# Designing a minibinder for 1,4-dihydroxy-2-naphthoyl-CoA hydrolase

The target is 1,4-dihydroxy-2-naphthoyl-CoA hydrolase from Myxococcota.

Target sequence: MTTSTGPGVHKLAIEVRFGDCDPAGIVYFPRFFDFFHQAMETWFPTHLGFGYDEFVRVRKLGFPAVHTEADFERPSRFGERIEIHQRVTKLGRSSIGFAYEVHGEDGRRATGRSVCVVMNLDERSPEHGKSVALPEQLRARILAFGLSDH

Starting binder: GHFRMVWRPDKGELEVEIRDRDDDDSARETERLDSDLSVEEIARAIAEALNKALRKFSGEPRLPPEFDLRSFAWLAQFVLLFLRRNR

The two are predicted to dock like this:
């Protein structure tokens, strides 16, 4: 799907910290899923026009990952700056597919993929815990950001 | 290496798979996540599933101690919602 006018890539710089690493100074792989989540959180204010905190606390919506995968190709080390590149690859009724790349100075370190579903978090609602169709304004903003085949 | 994690709400199960793409070596673990668990208990179960898969695959767990899994708390929150909906 290529009709969007947006750039289609969100980028987040990460400084690899001591706490991200095993004793050899290599990022242990589950930390990358936190990095991907940070990219997704920052994607909201940067490209959708409102913060992820508003999405959760005010709109009472959740965005759980129901599928996540990653391929780890080369290590990332304590003290490096890496960059997470985030694209949207699918846009369903209530779900969004993401692709991630992790880049260091010498090239790509890892790739990731996830599918997240919008979900009602309002405990007072009879719809609590059910998936929610993407509001049309939000869908339009995601389409303007742009989808890619990644 | 390749990593996959899939939440299966109809079974209340979390599947974790780790494999070497070139060797077809793999470790797969499935954990049942009850809707009665606290956020911390679900995070611990996720860490246990990851540690089991890592031990089978490499013989060496690389995750922090199982009770210090704040990095997975966001997943545990949403998994708990799914489990409650399926009861």
């Amino acid at each position: 799907m290529t009709t969007s006018t947006g750039p289609g890539v969100h980028k987040l710089a990460i400084e690899v910290r001591f706490g991200d690493c095993d004793p050899a100074g290599i990022v242990y792989f589950p930390r990358f899923f936190d990095f991907f989540h940070q990219a997704m959180e920052t994607w909201f204010p940067t490209h959708l026009g409102f913060g992820y905190d508003e999405f959760v606390r005010v709109r009472k919506l959740g965005f759980p990952a129901v599928h996540t995968e990653a391929d780890f190709e080369r290590p990332s080390r304590f003290g490096e700056r890496i960059e997470i590149h985030q694209r949207v690859t699918k846009l369903g009724r209530s779900s969004i597919g993401f692709a991630y790349e992790v880049h260091g100075e010498d090239g790509r370190r890892a790739t990731g993929r996830s599918v997240c579903v919008v979900m009602n978090l309002d405990e007072r609602s009879p719809e609590h815990g059910k998936s929610v169709a993407l509001p049309e304004q939000l869908r339009a903003r995601i389409l303007a950001f742009g989808l890619s085949d990644h | 290496g390749h990593f996959r994690m899939v939440w299966r709400p109809d079974k209340g199960e979390l599947e974790v798979e780790i494999r070497d793409r070139d060797d077809d070596d793999s470790a797969r673990e499935t954990e049942r996540l009850d809707s009665d668990l606290s956020v911390e208990e679900i995070a611990r179960a996720i860490a246990e599933a990851l540690n089991k898969a890592l031990r089978k695959f490499s013989g060496e767990p690389r995750l922090p101690p199982e009770f210090d899994l704040r990095s997975f708390a966001w997943l545990a929150q949403f998994v708990l919602l799914f489990l409650r909906r399926n009861r």

However plausible they seem, all structures and binding effects here are computed, not measured.

## The first strand and the helices

Problem: The binder's Gly1 makes a backbone hydrogen bond with target Phe72, its Leu54 touches target Phe29, and its Asp68 has no steady contact. What does p.Gly1Met/p.Leu54Met/p.Asp68Val do?

Solution: Predicted binding is stronger, and this mutant becomes the baseline. Met1 keeps the bond and adds packing on target Phe29 and Phe72, Met54 still touches Phe29, and Val68 has no steady partner. Covering aromatic rings plausibly helps, though no mutation is isolated.

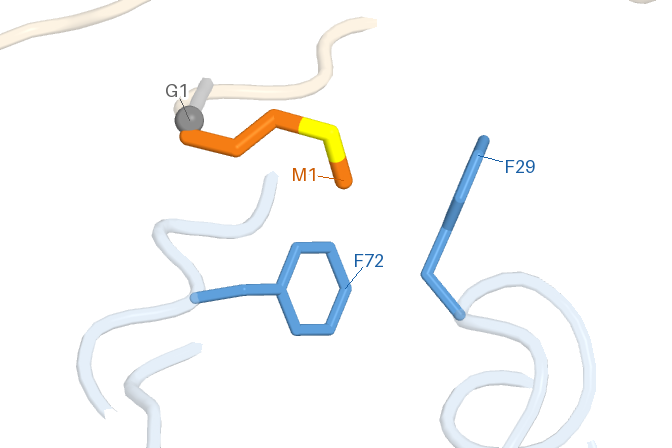
The mutation p.Gly1Met beside target Phe29 and Phe72, with the old side chain gray, the new one orange and target residues blue. Each close-up shows one of several predicted models, with close polar atoms joined by dashes; a bond that most other predictions lack is treated as absent in the text.

Problem: Binder Arg4 lies against target His67 and Glu69, Trp7 pairs with the target's Val66 backbone, Ser71 touches target Pro30, and Asp20 lacks steady contact. How does p.Arg4Glu/p.Trp7Leu/p.Asp20Ala/p.Ser71Leu fare?

Solution: It brings a predicted gain, and all four mutations are kept. Glu4 hydrogen-bonds to target His67 despite the like charge of nearby Glu69, Leu7 preserves the pairing, and Leu71 reaches target Pro30 and Arg31. The added bond and packing may share the credit.

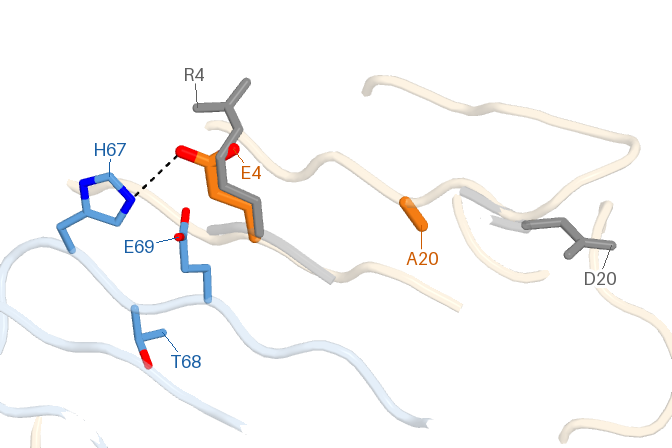
The mutations p.Arg4Glu and p.Asp20Ala, with target His67, Thr68 and Glu69.

Problem: Binder Phe82, in the second helix, has no steady target contact in this baseline. What follows from p.Phe82Arg?

Solution: Predicted binding is reduced, so Phe82 stays. Arg82 reaches target Gly129 and Lys130, while binder Trp74 loses target Thr68. Bringing a positive charge near a lysine may be costly.

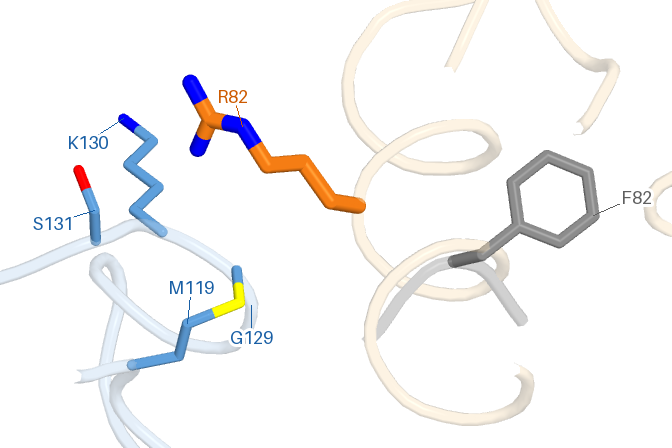
The mutation p.Phe82Arg near target Met119, Gly129 and Lys130, with the old binder laid onto the new pose.

## Around the target's Tyr28 to Phe33

Problem: Binder Phe3 rests on target Phe29 and Phe33 and pairs with the Ala70 backbone. What is the effect of p.Phe3Leu?

Solution: The mutation is predicted to boost binding and joins the baseline. Leu3 keeps the pairing and nestles among target Pro30, Phe33 and Phe72, while binder Asn51 and Met54 pick up target Tyr28. A smaller hydrophobe probably lets the first helix settle closer.

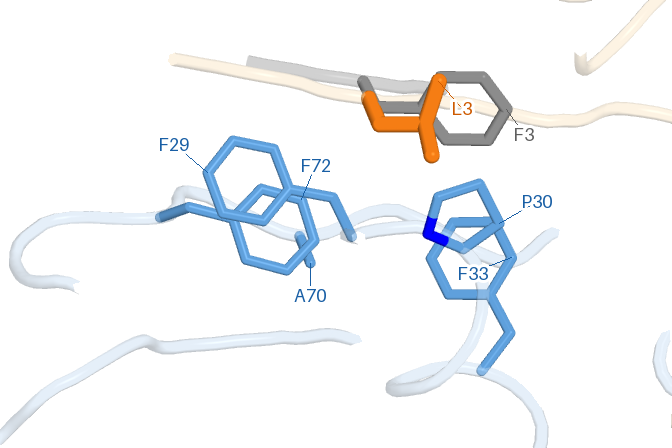
The mutation p.Phe3Leu among target Phe29, Pro30, Phe33 and Phe72.

Problem: Binder Leu63, in a loop, touches target Tyr28 and Pro30. What happens with p.Leu63Phe?

Solution: The result is a predicted loss, and Leu63 remains. Phe63 only grazes target Tyr28, and binder Met54 and Ser58 lose that residue too. The larger ring seems to unsettle its neighbours.

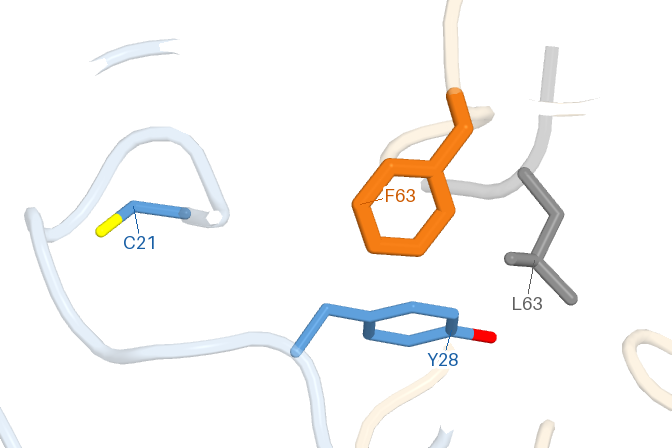
The mutation p.Leu63Phe near target Cys21 and Tyr28, with the old binder superimposed on the new pose.

Problem: Binder Phe67 leans on target Arg31. How does p.Phe67Ser compare?

Solution: Predicted binding is improved, and Ser67 is carried forward. It scarcely reaches target Arg31, and binder Trp74 trades target His37 for Val56. Removing bulk may let the second helix reseat, but the contacts offer no clear explanation.

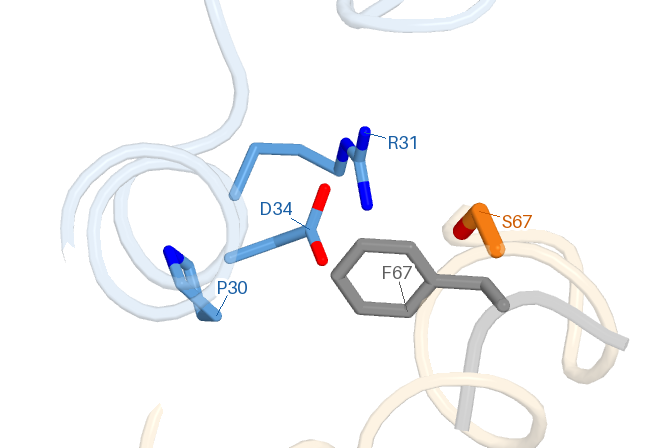
The mutation p.Phe67Ser beside target Pro30, Arg31 and Asp34.

## The second helix and the binder's far side

Problem: Binder Leu63 touches target Tyr28, and Phe78 covers target Gly62, Pro64, Met119 and Leu121. Binder Leu81 and Arg85 lie on target His128 and Gly129, with Arg85 bonding to the His128 backbone. What comes of p.Leu63Phe/p.Phe78Glu/p.Leu81Val/p.Arg85Leu?

Solution: Predicted binding is much weaker, so the baseline stands. Glu78 retains only target Pro64, Leu85 cannot make arginine's hydrogen bond, and Phe63 and Val81 shift to target Pro30 and Leu121 respectively. A charge on a nonpolar patch is a likely cost, though Phe63 is already unfavorable alone.

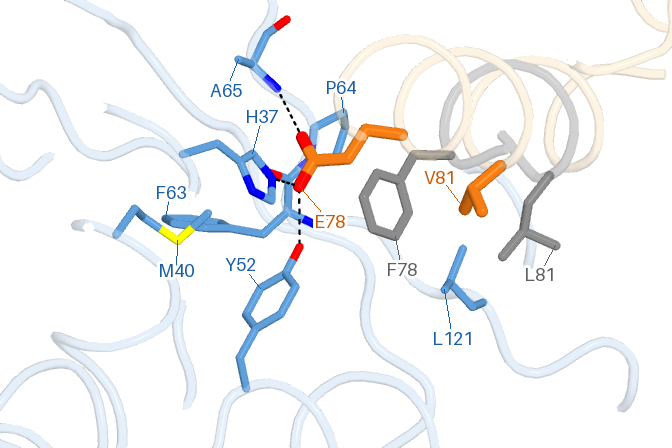
The mutations p.Phe78Glu and p.Leu81Val near target Tyr52, Pro64 and Leu121, with the old binder laid onto the new pose.

Problem: Binder Leu81 sits against target His128 and Gly129. Does p.Leu81Ile matter?

Solution: Predicted binding is essentially unchanged, and Leu81 is retained. Ile81 touches target Met119 and His128, suggesting that either isomer can cover this spot.

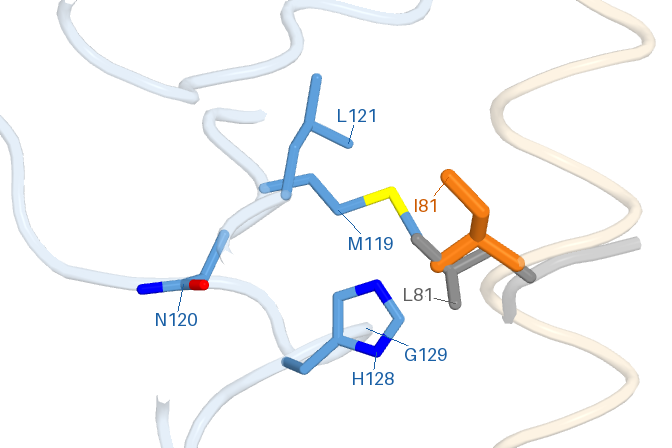
The mutation p.Leu81Ile near target Met119, His128 and Gly129.

Problem: Binder Leu33, on the third strand, has no steady target contact. What about p.Leu33Phe?

Solution: It is predicted to be harmless but is not adopted. Phe33 also stays clear of the target, which probably explains the indifference.

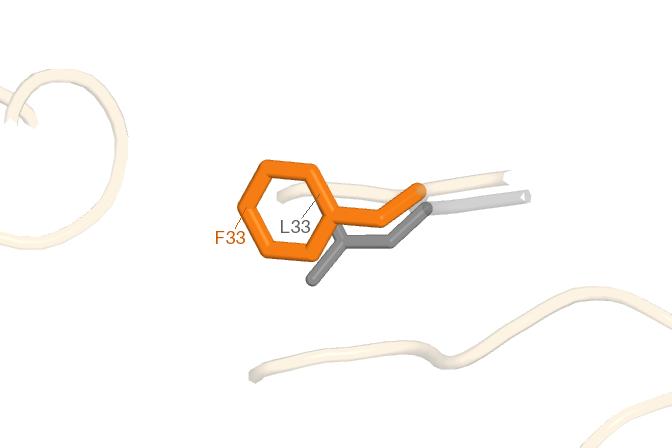
The mutation p.Leu33Phe, with no target residue close enough to draw.

## The paired strand and the Met119 patch

Problem: Binder Leu3 sits among target Pro30, Phe33 and Phe72. What does p.Leu3Ser do?

Solution: It causes a large predicted loss and is discarded. Ser3 keeps the backbone bond to target Ala70 but loses the side-chain packing. Strand pairing apparently cannot make up for leaving this hydrophobic pocket unfilled.

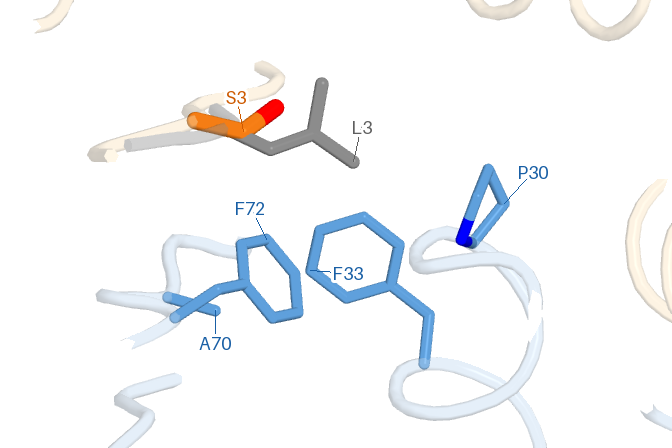
The mutation p.Leu3Ser with target Pro30, Phe33, Ala70 and Phe72.

Problem: Binder Met5 pairs with the target's Thr68 backbone, Leu81 touches target His128 and Gly129, and Phe82 brushes target Met119 and Gly129. How does p.Met5Leu/p.Leu81Ile/p.Phe82Arg fare?

Solution: This mutant is predicted to diminish binding and is set aside. Leu5 keeps the pairing, Ile81 holds target His128, and Arg82 meets target Met119. The single mutants make Arg82 the likelier cause, although Leu5 is untested alone.

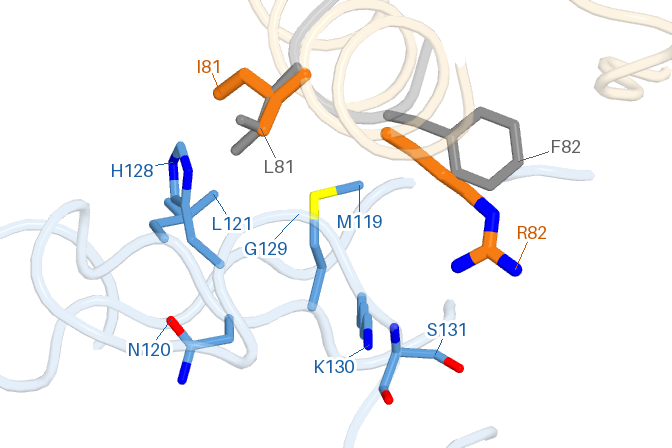
The mutations p.Leu81Ile and p.Phe82Arg near target Met119, His128 and Lys130.

Problem: Binder Leu3 fills the pocket by target Pro30, Glu4 hydrogen-bonds to target His67, and Phe78 spans target Gly62, Pro64, Met119 and Leu121. What follows from p.Leu3Phe/p.Glu4Leu/p.Phe78Leu?

Solution: Predicted binding is sharply reduced, and the baseline holds. Phe3 exchanges target Pro30 for Phe29, Leu4 loses target His67, and Leu78 keeps the same partners. Reversing the earlier gain at position 3 and removing a hydrogen bond may both contribute.

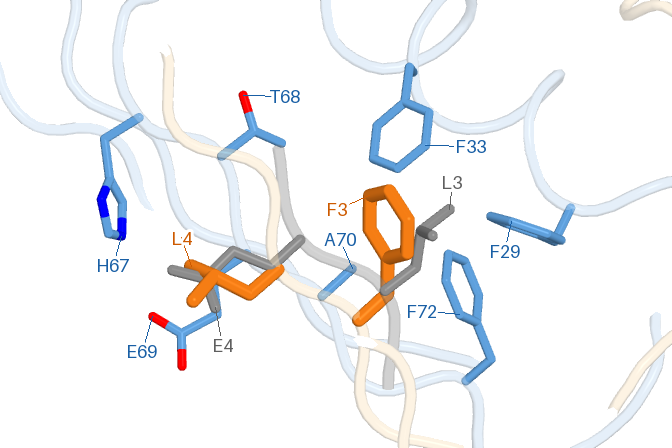
The mutations p.Leu3Phe and p.Glu4Leu near target Phe29, Phe33, His67 and Glu69.

Problem: With binder Phe78 on that same patch, what does p.Phe78Leu do alone?

Solution: Predicted binding is about the same, and Phe78 stays. Leu78 still covers target Pro64, Met119 and Leu121, so an aromatic ring seems unnecessary. This points to the strand mutations as the source of the previous mutant's predicted loss.

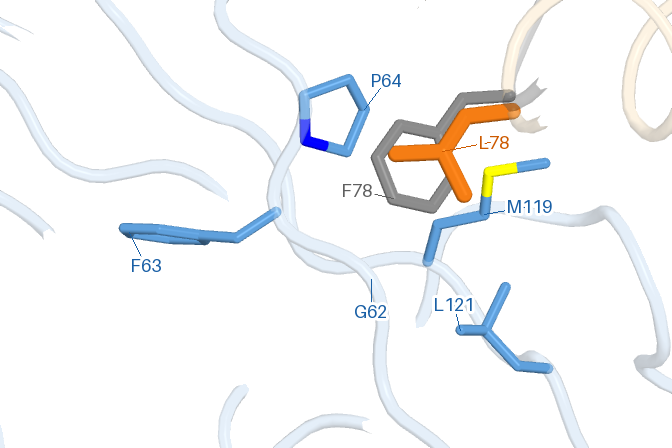
The mutation p.Phe78Leu against target Gly62, Pro64, Met119 and Leu121.

## The polar contacts along the rim

Problem: Binder Leu3 occupies its pocket, Glu4 bonds to target His67, Phe82 skims target Met119 and Gly129, and Asn86 bonds to the Gly129 backbone. What is the effect of p.Leu3Val/p.Glu4Asp/p.Phe82Tyr/p.Asn86Asp?

Solution: The combination is predicted to be very harmful and is dropped. Asp4 keeps its bond and Tyr82 touches target Met119, but Val3 loses target Pro30 and Phe33. Binder Asp86 and Arg85 lose their bonds to the target's backbone. An underfilled pocket and a loosened helix end could both matter.

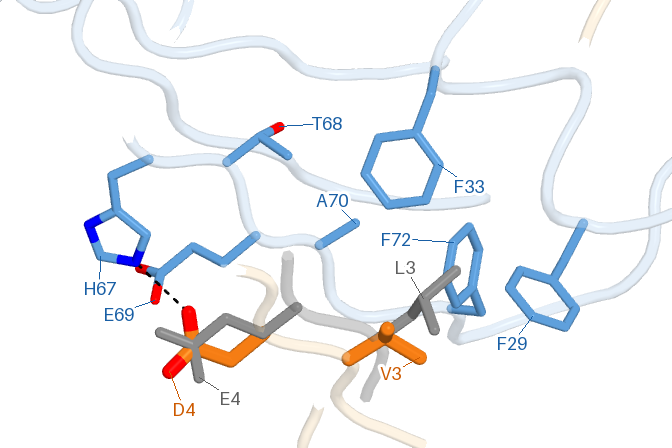
The mutations p.Leu3Val and p.Glu4Asp near target Phe29, Phe33, His67 and Glu69.

Problem: Binder Asn86 hydrogen-bonds to the backbone of target Gly129. How does p.Asn86Tyr compare?

Solution: Predicted binding is weaker, so Asn86 remains. Tyr86 finds no steady contact, suggesting that the short amide suits this loop better.

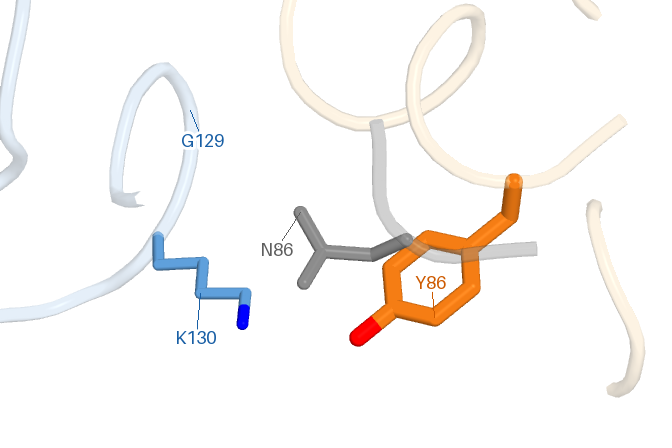
The mutation p.Asn86Tyr beside target Gly129 and Lys130.

Problem: Binder His2 bonds to target Ala70 and Asp71, and Ser67 grazes target Arg31. Binder Leu71 lies on target Phe33, Asp34 and His37, and Leu81 on target His128 and Gly129. What happens with p.His2Ala/p.Ser67Thr/p.Leu71Asn/p.Leu81Glu?

Solution: A large predicted loss leaves the baseline in place. The binder shifts, Ala2 and Asn71 hardly reach the target, and Thr67 and Glu81 have no steady contact. Losing hydrogen bonds and nonpolar packing together probably explains it, but the shares cannot be separated.

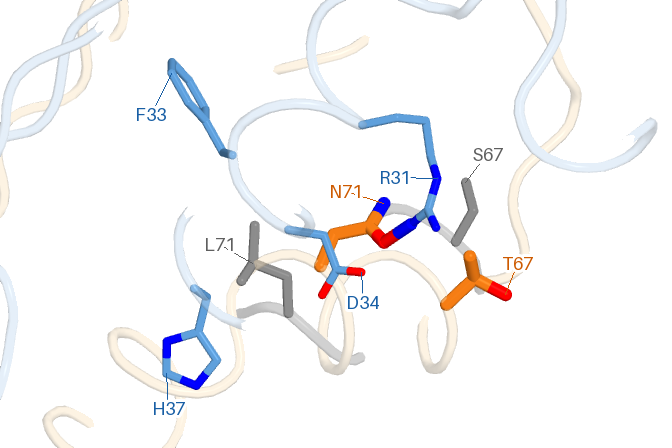
The mutations p.Leu71Asn and p.Ser67Thr near target Arg31, Phe33, Asp34 and His37.

## What the target wants

The best design is the baseline reached with p.Phe67Ser. Its modelled interface is confident, and its predicted binding is much stronger than the starting binder's.

Final binder: MHLEMVLRPDKGELEVEIRARDDDDSARETERLDSDLSVEEIARAIAEALNKAMRKFSGEPRLPPESVLRLFAWLAQFVLLFLRRNR

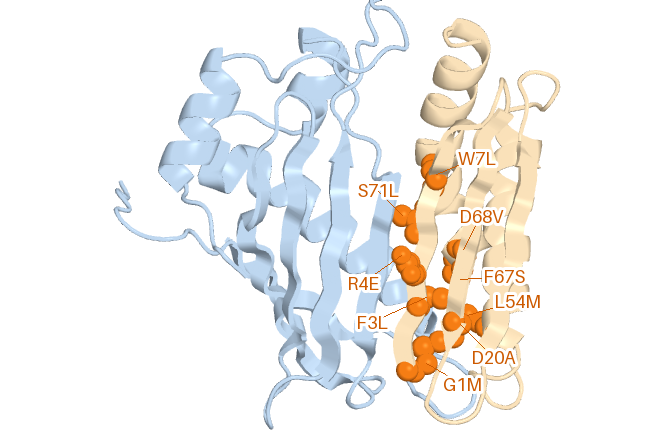
The final complex, with the target pale blue, the binder pale orange and side chains that differ from the start as orange spheres.

The predictions favor a first strand paired with the target's Val66 to Phe72, with leucine at binder position 3 filling the pocket of target Pro30, Phe33 and Phe72. Binder Met1 and Met54 cover nearby aromatic rings, while His2 and Glu4 supply hydrogen bonds, although these four are never tested singly. Near target Tyr28 and Arg31, the predictions prefer leucine at binder position 63 and a small serine at 67.

Along the second helix, they favor nonpolar side chains: leucine at 71, phenylalanine or leucine at 78, and leucine or isoleucine at 81. Binder Arg85 and Asn86 then bond to the backbone of target His128 and Gly129.

The predictions argue against serine at binder position 3, phenylalanine at 3, 63 or 67, arginine at 82 and tyrosine at 86. Polar or charged residues at 71, 78 and 81 also look unfavorable, though that evidence comes only from combined mutations.